Side-chain preferences in a minibinder for a bacterial NIPSNAP family protein

This site on a bacterial NIPSNAP family protein posed a mixed chemical problem. Aromatic and aliphatic side chains lay beside charged ones and exposed backbone, so a binder had to cover nonpolar surface without stranding polar groups away from water.

Target sequence: MINQLRLYTINPDLRDEFLARFEKHAARIMRDKYGFNILAMWLSGESARLRFIYLLSWTDKTAMNNSWAEFMADEEWRTIKKQFQEATPEPVLSIEDIVLEAAEFSSPL

Starting minibinder, 94 residues: SVLGMSSSELEAEFEGLSNREKFEKAERLLEELKREMEAEGEDGGPYLINAEEALDIARARLERSPDTESPEVSISVDDLIAQLKRLAAAAQPK

All structures and binding outcomes here were computed predictions, not measurements. Each mutant carried one swap in the binder and was compared with the reference, the best design up to that point.

1. The first swap was I to L at position 49, in binder helix 3, where isoleucine rested against target W68. The mutant came out behind in the prediction. It could not be placed reliably on the target. Since leucine is similarly hydrophobic, side-chain shape probably mattered.

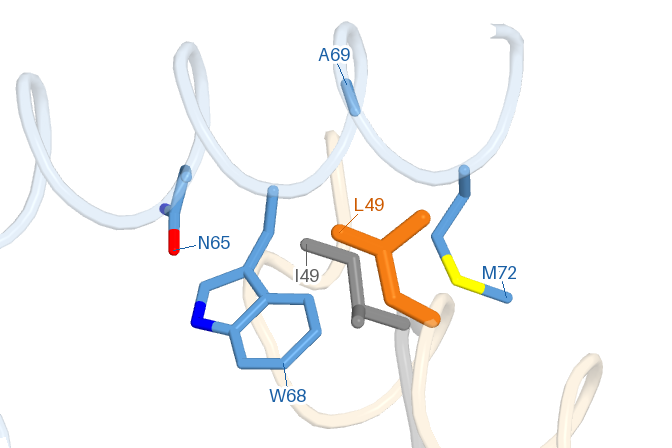
I to L at position 49 near target W68 and M72, with the old side chain gray, the new one orange and target residues blue. The close-ups each come from a single predicted structure, whose polar contacts are dashed; a bond that most other predictions lack is treated as absent in the text.

2. E to K at position 53, in helix 3, replaced a glutamate that formed a salt bridge with target R6, hydrogen-bonded to Y8 and touched I95. The swap was expected to reduce affinity. No dependable binding arrangement emerged, plausibly because lysine brought positive charge up against R6.

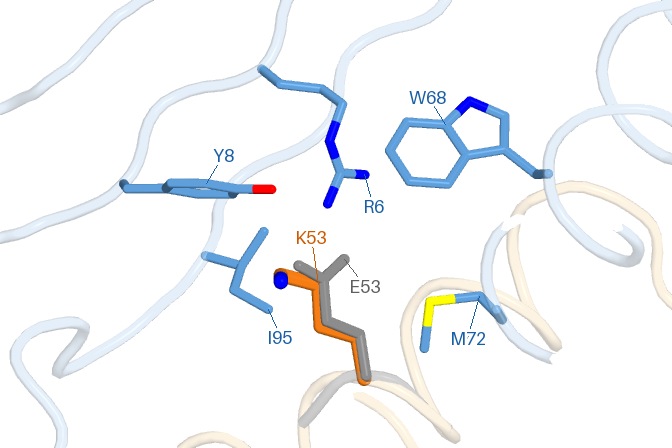
E to K at position 53, overlaid on the earlier design's pose, near target R6, Y8 and I95.

3. In helix 3, I57 lay against target V92 and I95. With I to M at position 57, the binder was predicted to bind more weakly. Its placement became uncertain. Flexible methionine may have fitted this nonpolar patch less well than branched isoleucine.

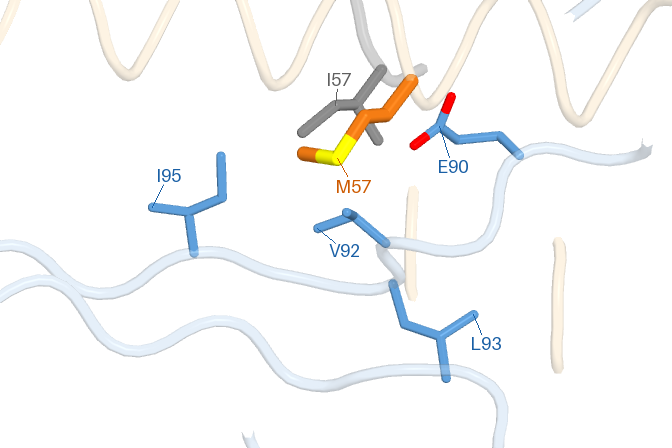
I to M at position 57, with target V92 and I95.

4. I to K at position 49 put a charge where isoleucine met target W68. This mutant fell behind the reference in the prediction. It had no well-defined pose, perhaps reflecting the cost of burying a charged amine against nonpolar surface.

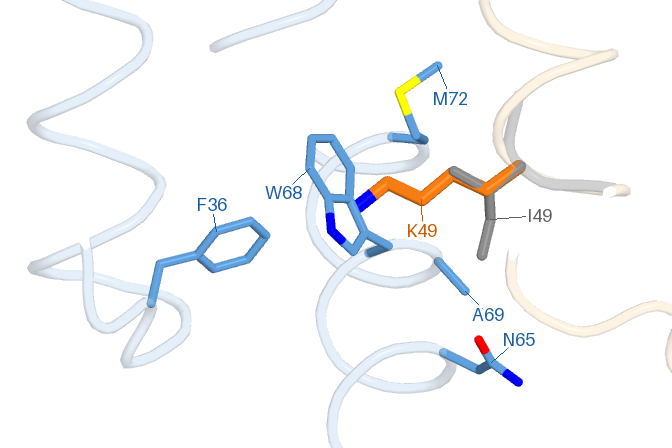
I to K at position 49, overlaid on the earlier design's pose, near target W68, A69 and M72.

5. S to F at position 76, in helix 4, replaced a serine hydrogen-bonded to the backbone of target L93. Weaker binding was predicted, and the complex could not be modelled with confidence. Phenylalanine lacks the hydroxyl and may also have crowded the strand.

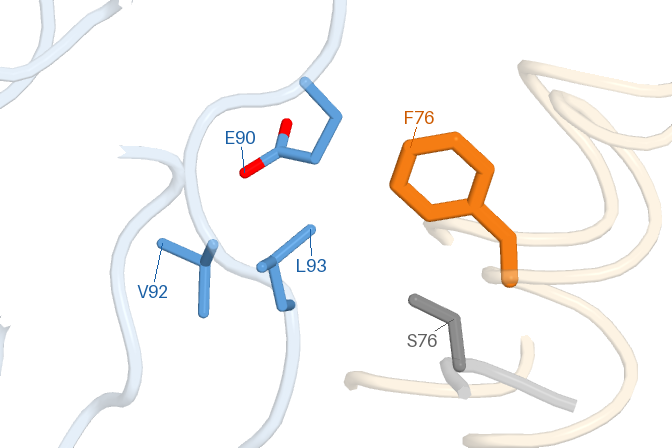
S to F at position 76, beside target V92 and L93.

6. In helix 4, D79 touched target S94 and hydrogen-bonded to the I95 backbone. D to A at position 79 was expected to reduce affinity. The binder's position was left unresolved, possibly because a methyl group cannot hydrogen-bond to the strand.

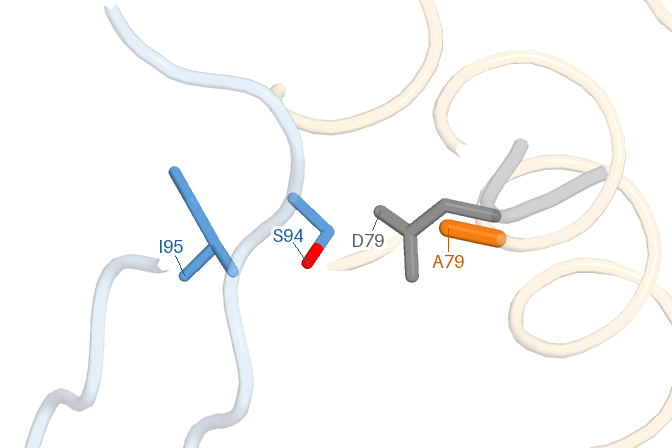
D to A at position 79, with target S94 and I95.

7. E to H at position 72 changed a helix 4 residue that had no lasting contact with the target. The mutant came out ahead in the prediction and became the reference. Histidine lay against target N11 and L93, so its ring may have usefully extended the interface in this design.

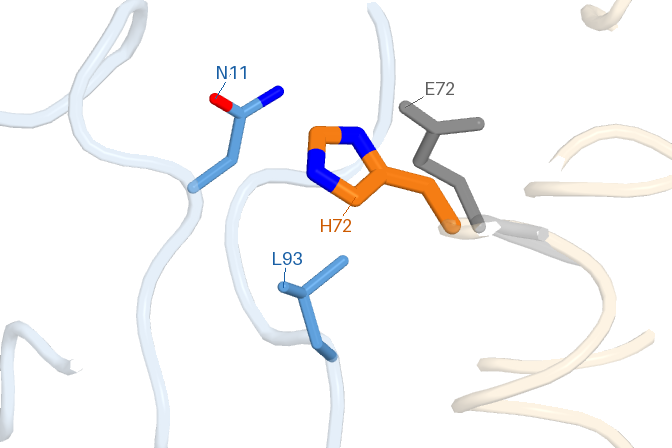
E to H at position 72, near target N11 and L93.

8. D to N at position 79 neutralized the residue that touched target S94 and bonded to the I95 backbone. This mutant was predicted to bind far more tightly, and the swap was carried forward. Both contacts persisted, while binder R86 gained a hydrogen bond to the target D97 backbone and binder N50 lost its bond to D97. An amide probably suited the strand because it can donate as well as accept hydrogen bonds and costs less to bury than a carboxylate.

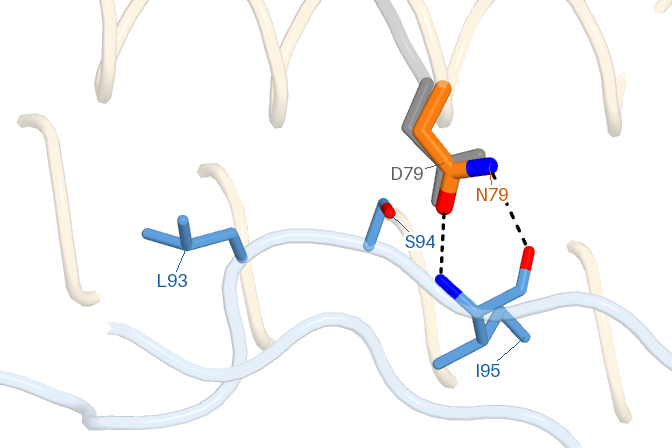
D to N at position 79, alongside target L93, S94 and I95.

9. R to V at position 64, in helix 3, removed an arginine hydrogen-bonded to the backbone of target Q85 and E86. The prediction put this mutant behind. Valine made no consistent target contact, binder R61 lost its contact with target L93, and binder Q83 gained packing against target I95. A nonpolar side chain may have been a poor match for this polar spot.

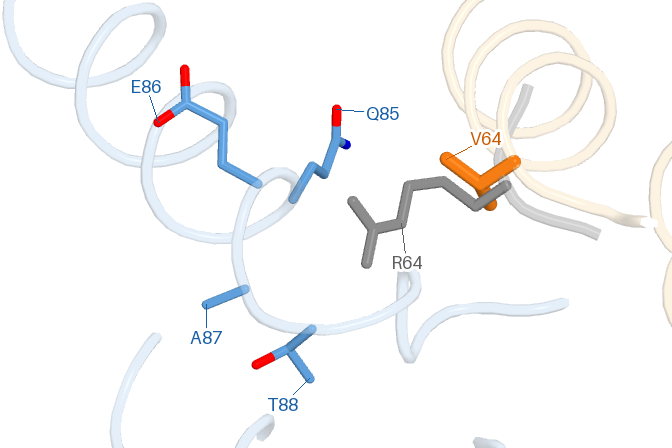
R to V at position 64, with target Q85 and E86.

10. P to I at position 46, in helix 3, replaced a proline resting on target M64. The swap was expected to enhance affinity and was kept in the reference. Isoleucine reached both M64 and W68, and its backbone hydrogen-bonded to target N65. Fuller coverage of the hydrophobic patch was a likely reason.

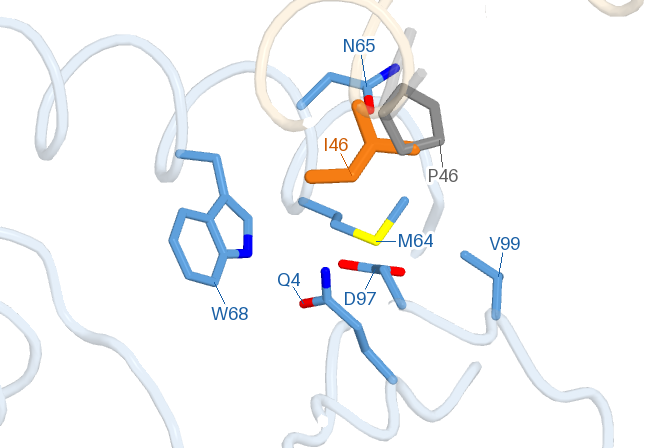
P to I at position 46, near target M64, N65 and W68.

11. Binder N79 now touched target S94 and I95 and bonded to the I95 backbone. N to M at position 79 gave weaker predicted binding. Methionine kept the packing but lost the hydrogen bond. Elsewhere, binder N50 gained a bond to target D97 and binder E53 lost one to target Y8. Like alanine, methionine suggested that this backbone needed a polar partner.

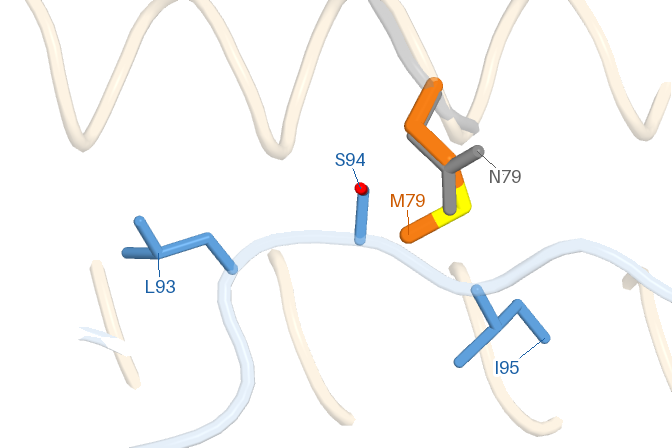
N to M at position 79, with target S94 and I95.

12. R to T at position 64 replaced an arginine that by now bonded to the backbone of target Q85, E86 and A87 and touched T88 and P89. The mutant came out about level in the prediction, and arginine stayed. Threonine held no stable contact, although binder R61 gained packing against target E90. Arginine's bonds therefore seemed dispensable here. The contacts did not explain the contrast with valine, which was tested in an earlier reference.

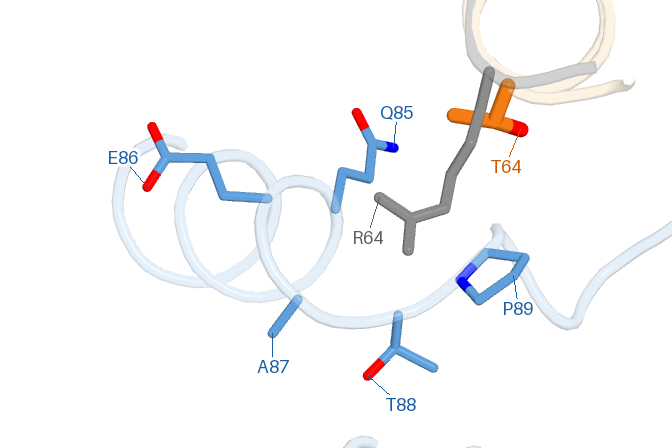
R to T at position 64, beside target Q85 through P89.

13. A to V at position 54 enlarged a helix 3 residue that only grazed target I95. Predicted affinity hardly changed, and the swap was not kept. Valine settled against I95, and binder N50 and I57 gained contacts, but hydrogen bonds to target Y8 and E86 disappeared. The gains and losses may have cancelled.

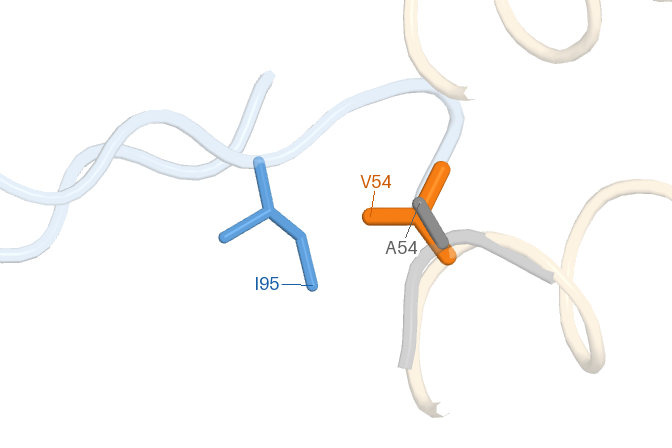
A to V at position 54, next to target I95.

14. In helix 3, N50 hydrogen-bonded to target R6 and lay against I95 and D97. N to E at position 50 was expected to reduce affinity sharply. No trustworthy pose remained. Glutamate was perhaps too long for this space, with its charge near D97 a possible further burden.

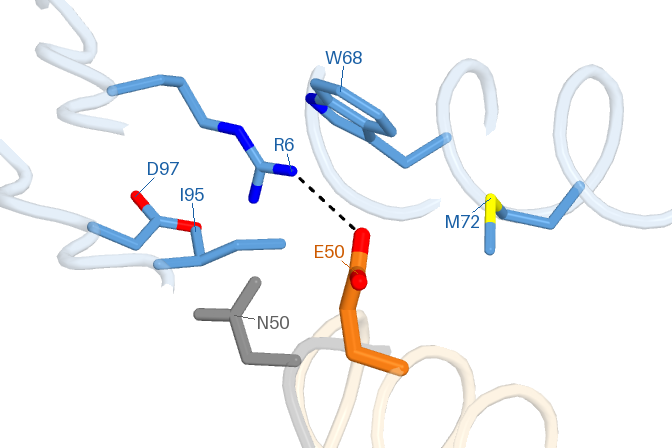
N to E at position 50, with target R6, I95 and D97.

15. N to D at position 50 placed a shorter acid in the same spot among target R6, I95 and D97. The mutant was predicted to bind about as tightly as the reference, which stayed unchanged. Aspartate formed a salt bridge with R6 but sat near the like charge of D97, against which binder R86 now packed. Attraction and repulsion plausibly balanced.

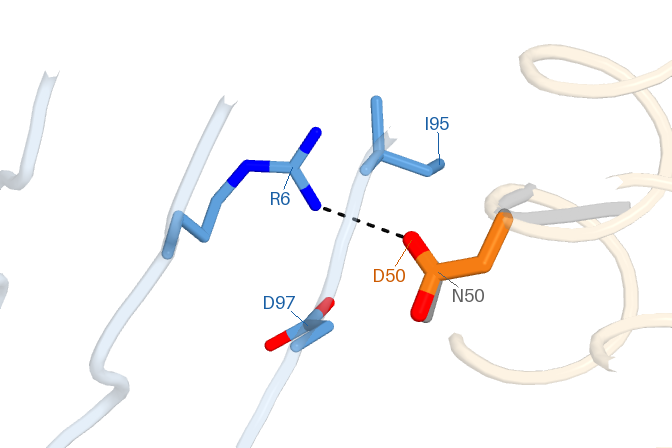
N to D at position 50, among target R6, I95 and D97.

16. N to H at position 50 put a ring in place of the amide bonded to target R6. It came out far behind in the prediction. Histidine nevertheless bonded to target R6 and D97 and touched W68, while binder I57 gained contact with target I95 and binder E53 lost its bond to target Y8. These contacts did not account for so large a drop, but the three swaps here together suggested a size limit.

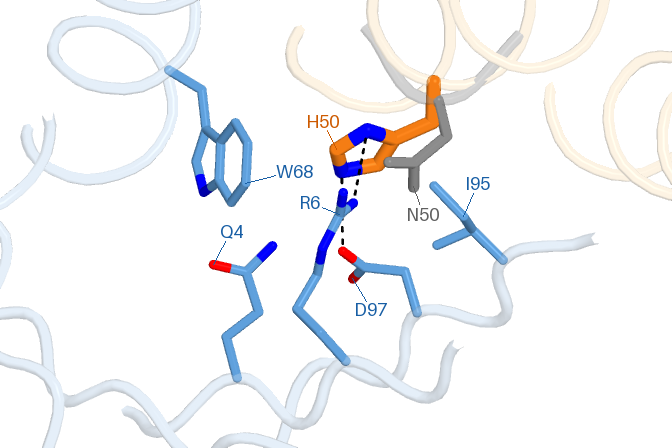
N to H at position 50, near target R6, W68 and D97.

17. E to Y at position 53 replaced the glutamate that paired with target R6, bonded to Y8 and touched M72 and I95. Little change in affinity was expected, and glutamate was retained. Tyrosine lay against Y8, M72 and I95. Binder N50 gained a bond to target D97, while binder R64 lost some contacts. Aromatic packing apparently compensated for the salt bridge in a way lysine had not.

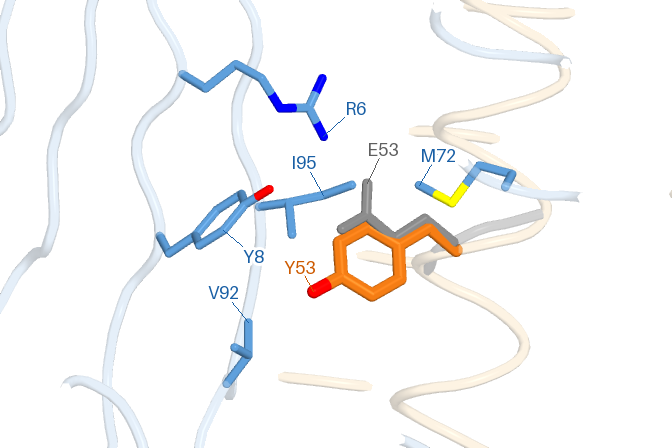
E to Y at position 53, with target R6, Y8, M72 and I95.

18. H to E at position 72 restored the starting residue where histidine touched target N11 and L93. The prediction was roughly a tie, so histidine stayed. Glutamate now touched L93, though not N11. Histidine's earlier advantage may have mattered less once positions 79 and 46 had changed.

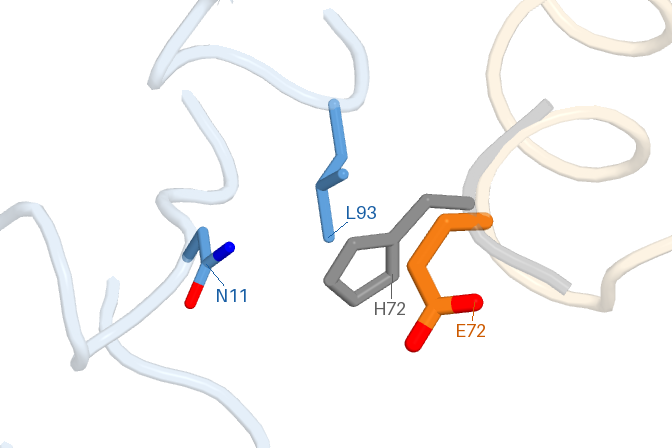
H to E at position 72, beside target N11 and L93.

19. I to V at position 75 shortened a helix 4 side chain resting on target L93. Predicted binding was about the same, and the reference stood. Valine still reached L93, suggesting that the extra carbon contributed little.

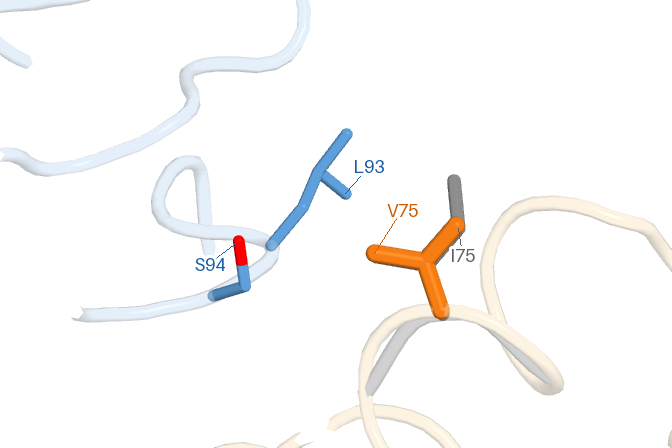
I to V at position 75, with target L93 and S94.

The best design overall was mutant 10, which combined P to I at position 46, E to H at position 72 and D to N at position 79. It came out far ahead of the start in the prediction, with a confidently modelled interface.

Final sequence: SVLGMSSSELEAEFEGLSNREKFEKAERLLEELKREMEAEGEDGGIYLINAEEALDIARARLERSPDTESPHVSISVDNLIAQLKRLAAAAQPK

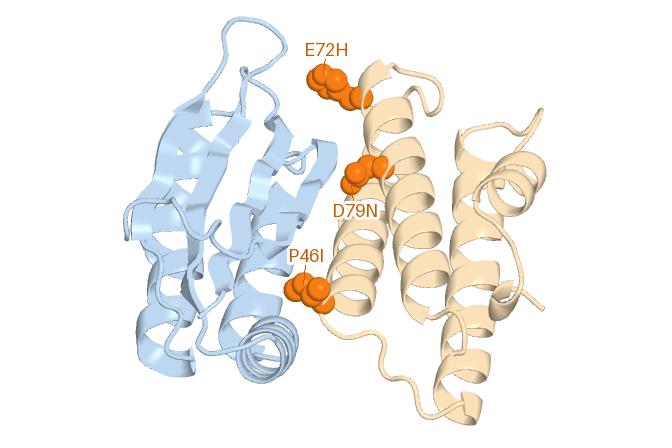
The whole final complex, with the target pale blue, the binder pale orange and side chains that differ from the start as orange spheres.

Along binder helix 3, the predictions favored isoleucine at positions 46 and 49, against the target patch around W68, and at position 57, against target V92. Leucine or lysine at 49 and methionine at 57 were disfavored. Facing target R6, they favored a compact polar residue at position 50, either asparagine or aspartate, and strongly disfavored glutamate and histidine. Position 53 accepted glutamate or tyrosine, but not lysine.

Along helix 4, the predictions favored small hydrogen-bonding partners for the backbone of target L93 and I95: serine over phenylalanine at position 76 and, above all, asparagine at 79 over an acidic or nonpolar residue. Binder R61, Q83 and R86 also bonded to target backbone but were never varied. There was more freedom at position 54 (alanine or valine), 75 (isoleucine or valine), 64 (arginine or threonine, with valine disfavored) and 72, where histidine helped in the starting design but glutamate matched it in the final one.